Our target was RsmD from a candidate division WWE3 bacterium, an enzyme that methylates guanine 966 of 16S ribosomal RNA.

Here is the target sequence: MIRVTSGTAKGKKLELPNVEGIKSPQDVFKLAVFSIIGEKVQNAQCLDLFAGSGAFGIEALSRGAAHCIFVDQNYDAIGTIMKNLELCEFTEKATLFKKPAVKYAQKYLEQINEQNAPKLDLIFMDPFFEDTKQTHLLKILALILKQEGLIFYSHSKDTDPTEILEGTNLHSIEQRRYNNAALTILERIKND

And here is the starting design, a 64-residue minibinder: MEFIYDPKRGVFGFGPVDDDGDVADISIFSDLESFVAAALEVADQFSDDDLEQLRRVVEEARRQ

Predicted complex (target, then binder):
């Protein structure tokens, strides 16, 4: 069970999708994530990739984010996100896509290049542990992220962040570990 | 256009289908009446197949 821990939807119990595969325990990392985000959540433009239940994006909205885009390719996850957004009364602050994360990121980058979309403040991504092709996605996300923005990348303990980040414009500023899971916090490499 | 009905959760949605067959920008509704009203506001954009899908969702929802 995942519960909204702070903000306007505090106490709401979120439904979980019935999906196969291993993902990080979102409830374990969520408090640490939002402690690190702190006041940066206020009026933030957010993206929740591999959204699942939408727990990270919904917590951001509850704590004062301006908007969150939710993306998942799984049909049951879409229904779950729809229900959770309705329960928390965030349908007007959310945009929902049933689409693969890489394809969504590519289209968003096109919109940025056409000056039709803003760069993002906060990006959450919690892919299934079996999916090992995250370097390509992260390269695209580095171009979508604001200079001061953060990516919260959830993965298995067996994923080596230095290997995944090679060739990206991102570097790790912090990592948290719990059992077989880890969360690595990424920011853009600064260029002067 | 894709119409989404989740009877387990009691939610409805619809959104355009992109070139990849994926559903974009899903509008979300918590009851049949608001879903139908929103769909009818844009129904002039629907094909005959879209209208048939909408009809089937309505029939399924009323059986619940």
């Amino acid at each position: 069970m995942i519960r909204v821990t702070s903000g306007t939807a505090k106490g709401k119990k979120l439904e979980l999708p019935n999906v196969e595969g291993i993902k990080s325990p979102q409830d374990v990392f969520k408090l640490a994530v939002f402690s690190i985000i702190g006041e940066k959540v206020q009026n933030a433009q957010c993206l929740d990739l591999f959204a699942g239940s939408g727990a990270f994006g919904i917590e951001a909205l509850s704590r004062g984010a301006a908007h969150c885009i939710f993306v998942d390719q799984n049909y049951d996850a879409i229904g779950t996100i729809m229900k959770n957004l309705e329960l928390c009364e965030f349908t007007e602050k959310a945009t929902l896509f049933k689409k693969p994360a890489v394809k969504y990121a590519q289209k968003y980058l096109e919109q940025i290049n056409e000056q039709n979309a803003p760069k993002l403040d906060l990006i959450f991504m919690d892919p299934f542990f079996e999916d090992t092709k995250q370097t390509h996605l992260l390269k695209i996300l580095a171009l979508i992220l604001k200079q001061e923005g953060l990516i919260f990348y959830s993965h298995s303990k067996d994923t080596d962040p230095t290997e995944i980040l090679e060739g990206t414009n991102l570097h790790s500023i912090e990592q948290r570990r719990y059992n077989n899971a880890a969360l690595t916090i990424l920011e853009r490499i600064k260029n002067d | 256009m894709e119409f989404i009905y989740d009877p387990k959760r009691g939610v409805f949605g619809f959104g355009p289908v992109d070139d990849d067959g994926d559903v974009a920008d899903i509008s979300i509704f918590s009851d049949l009446e608001s879903f139908v009203a929103a769909a009818l506001e844009v129904a002039d954009q629907f094909s005959d197949d879209d209208l048939e899908q909408l009809r089937r969702v309505v029939e399924e929802a009323r059986r619940q």

The site on the target took in a helix running from Y75 to E86, a neighboring strand from T95 to K98, the lysine-rich stretch just beyond it, and a loop around E15. Every structure and outcome you will meet here came from computer prediction, and none was measured at the bench. Each round made substitutions in the binder that was the current lead at the time.

The first round tried Y5I+R9L+I28Y, and the predicted call was that binding went sharply down. The variant could not be placed reliably on the target. The binder's loop residue R9 had formed salt bridges with target E15 and D76 and a hydrogen bond to T80, none of which a leucine side chain can make. That was a plausible cause, but binder I28 had also lain against target M82 and T91, and Y5 had grazed Y75.

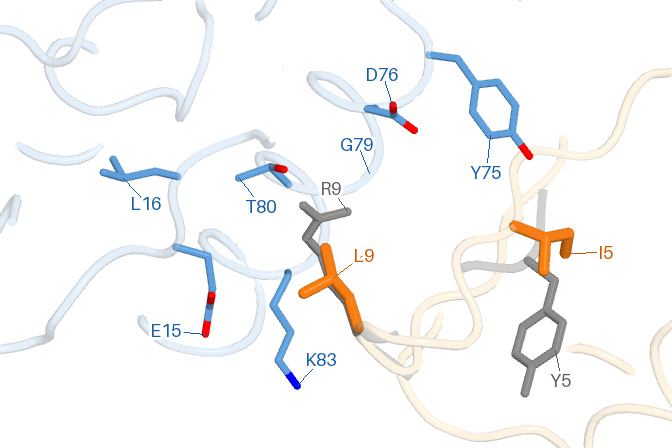
R9L and Y5I are shown near target E15, Y75, D76 and T80, with old side chains gray, new ones orange and target residues blue. The close-ups each come from a single predicted structure, whose polar contacts are dashed; the text follows the consensus of the predictions, so the two can differ.

Benchmarked against the current lead, A24D+I26L+S30L+A37E ranked far lower for predicted binding, again with no dependable pose. In the binder's loops, A24 had rested on target F97, I26 on L96, and S30 on E86, while helical A37 had no steady contact. We could not tell which change mattered.

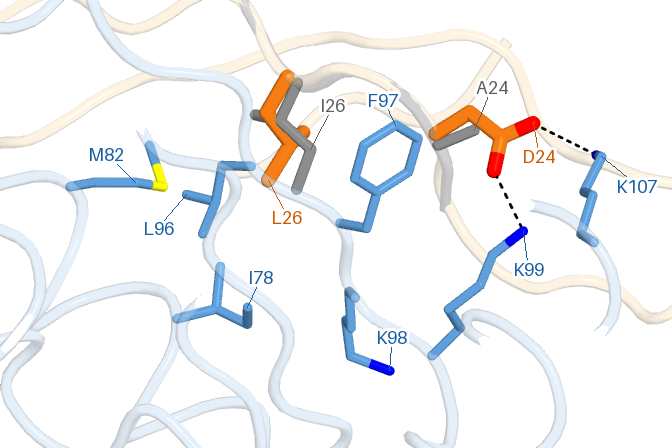
I26L and A24D are shown with target L96, F97 and K99.

Next the binder was modified through D22Y+A24E+D25N, and its predicted affinity rose. In this loop, Y22 gave up the aspartate's salt bridge to target K99 but lay along K99, P100 and K103, as suits a ring meeting proline and the greasy stems of lysines. Binder E24 stayed on target F97 and added salt bridges to K99 and K107, while N25 kept the backbone hydrogen bond to L96. Binder D20 lost its bridge to K99. The credit belonged to the trio, which became the current lead.

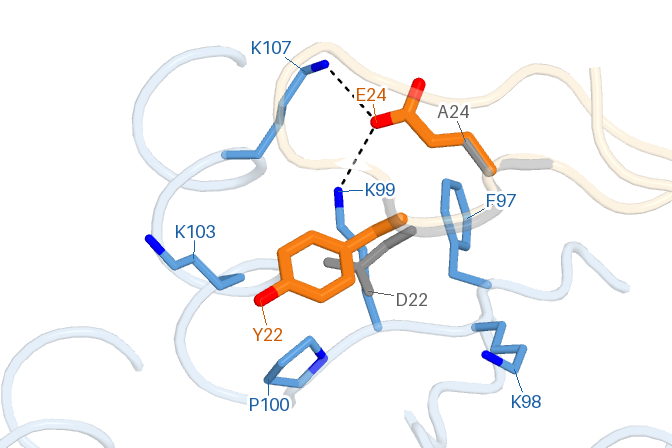
D22Y and A24E are shown with target F97, K99, P100, K103 and K107.

In the same loop, the V23T variant looked, by prediction, like a better binder than the current lead. Threonine kept the backbone hydrogen bond to target K98 but dropped valine's packing against it, and binder E2 gained a salt bridge to that lysine. Perhaps a more polar neighbor left K98 freer to pair with the glutamate. This substitution was carried forward.

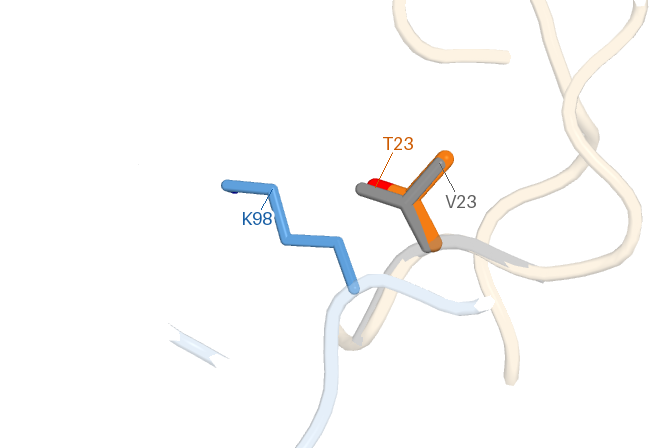
V23T is shown beside target K98.

Carrying E24D, the binder was predicted to bind about like the current lead. The shorter acid still met target F97 and K99, and also bridged to K107. That extra pairing brought no evident gain, so E24 stayed.

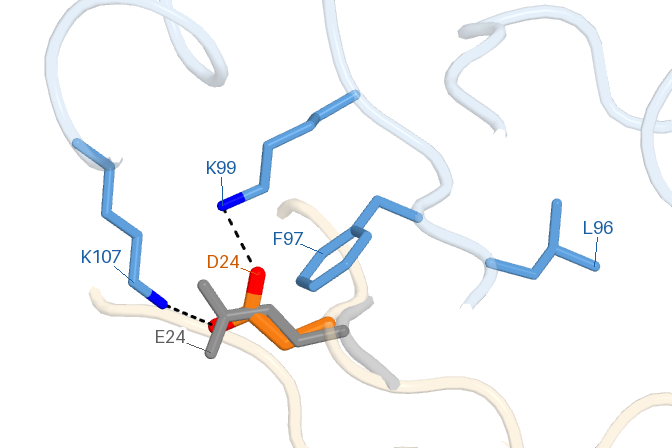
E24D is shown with target F97, K99 and K107.

I4V+R9N+E24D+S30A appeared severely detrimental to modelled binding. Binder V4 still touched target Y75 and M82, A30 still touched E86, and E24D had been neutral alone. But N9 retained only a contact with target K83, losing both salt bridges and the hydrogen bond to T80. Small gains elsewhere, at target G79 and L96, did not compensate. The likeliest reading was that this acidic patch needed arginine's reach and charge, although R9N was never tested alone.

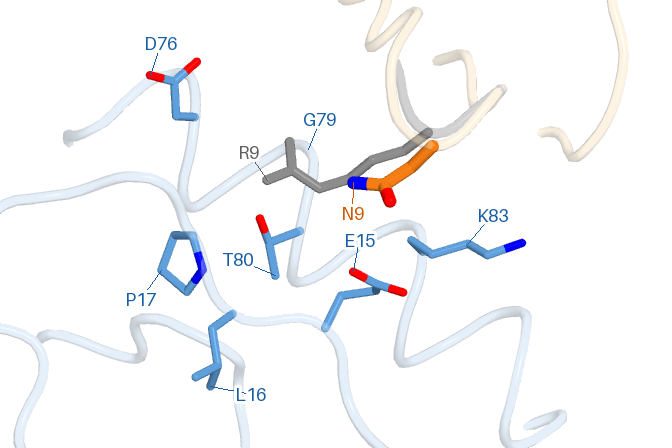
R9N is shown with target E15, D76, T80 and K83.

For V11L+T23W+S30Y, predicted binding was steeply down, and no trustworthy complex emerged. The binder's strand residue V11 had sat on target M82 and K83, T23 had paired with the K98 backbone, and S30 had met E86. All three replacements were larger, so crowding was a reasonable guess.

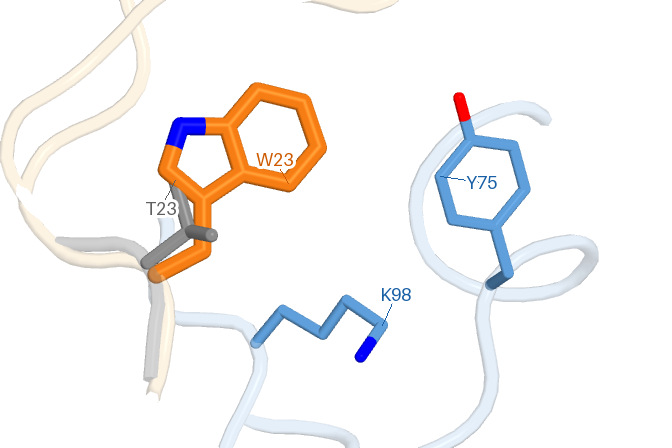
T23W is shown with target Y75 and K98.

Set against the current lead, E2Q+F12A+D18E ranked far lower in predicted binding, and its position on the target was uncertain. Glutamine removed the charge with which binder E2, on the first strand, had bridged to target K98. Glutamate lengthened the loop side chain that had bridged to K99. Binder F12 had only brushed target M82, but losing its ring may have weakened the binder's own fold.

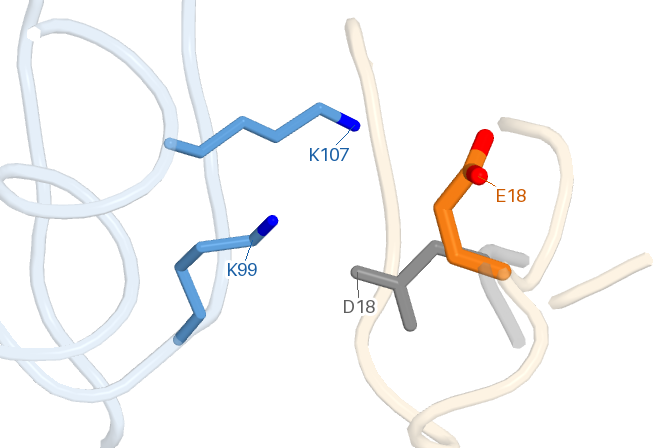
D18E is shown with target K99 and K107.

With Y5K+D6Y+D18L+N25L, computed affinity fell a long way, leaving no reliable pose to inspect. Leucine could not preserve the salt bridge from binder D18 to target K99. Binder Y5 and N25 had made backbone hydrogen bonds to target Y75 and L96, which new side chains might have disturbed indirectly. Any relief from removing binder D6, which sat near the like-charged target D76, was not enough.

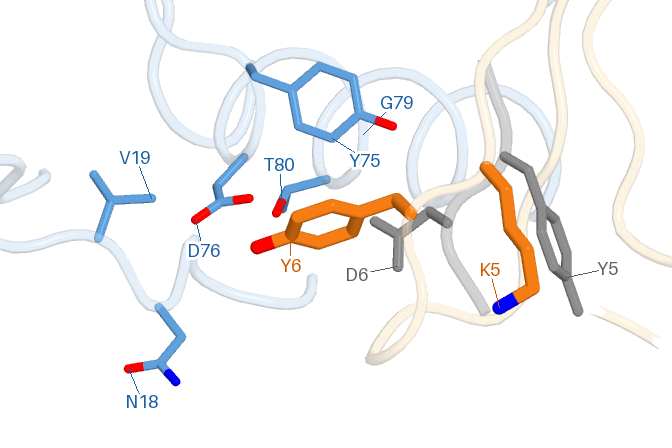
D6Y and Y5K are shown with target Y75, D76 and G79.

The I4F+D6L+K8S variant looked like a much worse binder in the prediction, even though it gained contacts. On the first strand, F4 added target I78 and K98 to Y75 and M82, and L6 traded the repulsion with D76 for contact with Y75 and G79. Binder S8 lost the lysine's faint touch on target N18 and D76, and R9 no longer lay against E15. The added bulk may have shifted that loop, but the contacts did not clearly explain so large a drop.

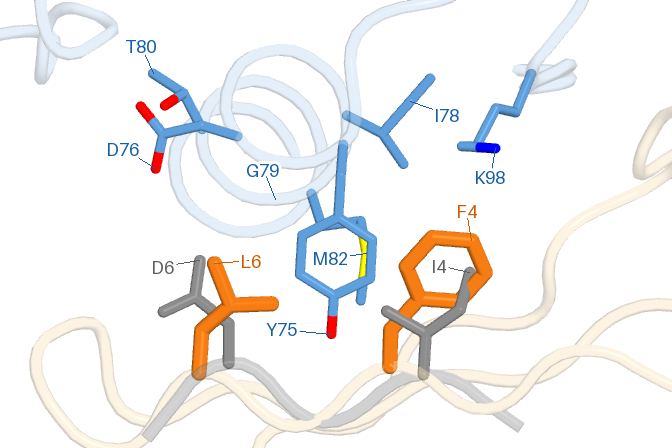
I4F and D6L are shown with target Y75, D76, I78, M82 and K98.

Carrying E24V, the binder was expected to bind much as the current lead did, so the lead was unchanged. Valine kept the contact with target F97 and gave up the salt bridge to K99. That bridge therefore seemed dispensable, perhaps because binder D18 already paired with the same lysine.

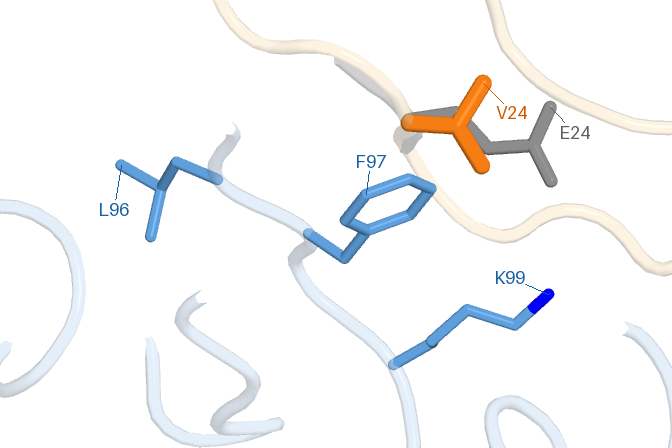
E24V is shown with target F97 and K99.

E2D+D6E+I26M appeared highly detrimental to predicted binding, with no convincing placement. Each change sounded conservative. Yet aspartate shortened the binder's reach toward target K98, glutamate kept a negative charge near D76, and flexible methionine replaced the branched residue lying on L96. Any of these might have contributed.

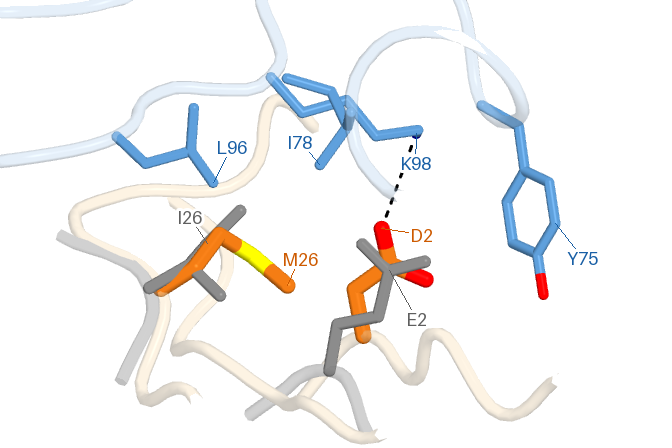
I26M and E2D are shown with target L96 and K98.

The call for Y22I was that predicted binding went far down. Isoleucine still touched target K99 and P100 but fell short of K103, and binder N25 lost its backbone hydrogen bond to L96. Because this substitution came alone, we could infer that a greasy side chain was not sufficient here. Tyrosine's longer ring seemed to help hold the whole loop along the target strand.

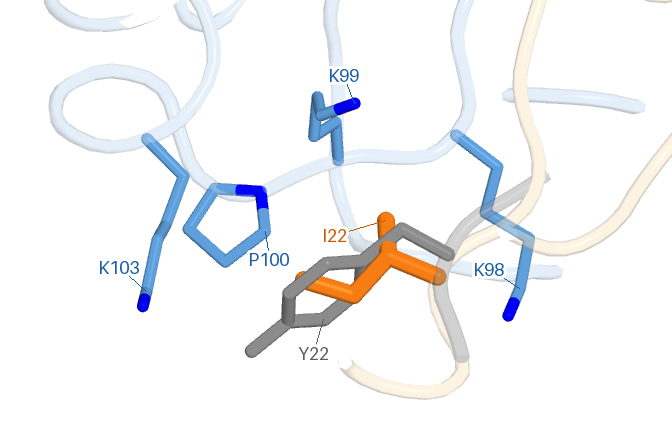
Y22I is shown with target K99, P100 and K103.

Compared with the current lead, V11I+L40A+F46L+E59A ranked higher for predicted binding, and all four substitutions were kept. On the binder's second strand, I11 held on to target M82 and K83 and extended to E86, adding one carbon while preserving valine's branching. The other three, in the binder's helices and a loop, had no steady target contact before or after. That made I11 the visible change, though the others could have acted through the fold.

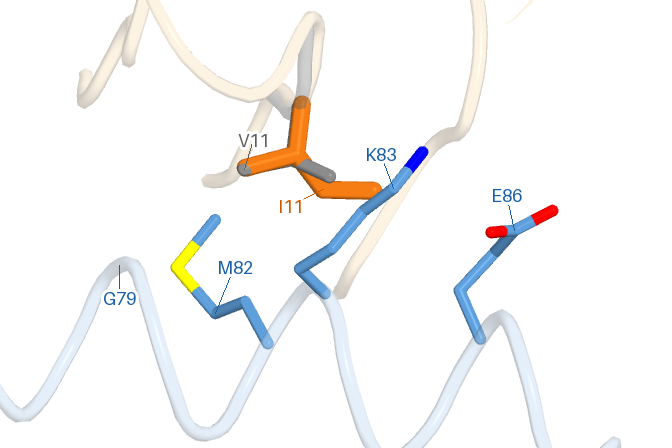
V11I is shown with target M82, K83 and E86.

When D6T+F12L+E24K was introduced, predicted affinity fell heavily and the pose became unreliable. Binder position 24 had accepted aspartate and valine, but lysine put a positive charge beside target K99, so repulsion was plausible. We could not separate that from replacing binder D6, near target D76, or F12, at the fringe of M82.

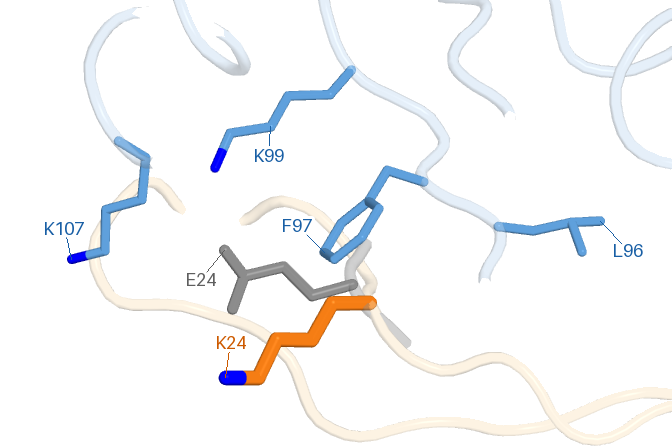
E24K is shown with target F97, K99 and K107.

The best design overall therefore combined D22Y+A24E+D25N, V23T and V11I+L40A+F46L+E59A. It was predicted to bind far better than the starting design, with a confidently modelled interface.

Here is its sequence: MEFIYDPKRGIFGFGPVDDDGYTENISIFSDLESFVAAAAEVADQLSDDDLEQLRRVVAEARRQ

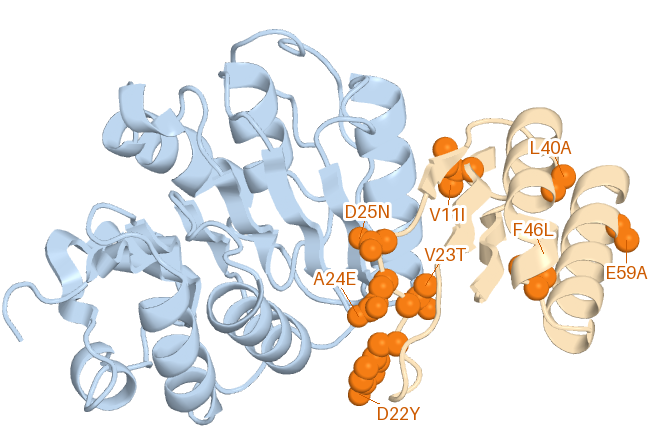
The whole final complex is shown with the target pale blue, the binder pale orange, and side chains that differ from the start as orange spheres.

So what did this target want? The predictions favored a binder loop whose backbone paired with target K98 and L96 through positions 23, 25 and 26. Single substitutions gave the firmest evidence, favoring tyrosine at 22 across target K99, P100 and K103, and small, polar threonine at 23. Position 24, over target F97, accepted either acid or valine.

The remaining preferences were inferred from contacts and grouped changes. The predictions favored branched hydrophobic residues at binder positions 4, 11 and 28 around target M82, and at 26 against L96. They favored arginine at 9 for target E15 and D76, and acids at 2 and 18 for K98 and K99. They argued against isoleucine at 22 and, less directly, against losing R9, placing lysine at 24, or adding aromatic bulk at 4, 23, 28 or 30.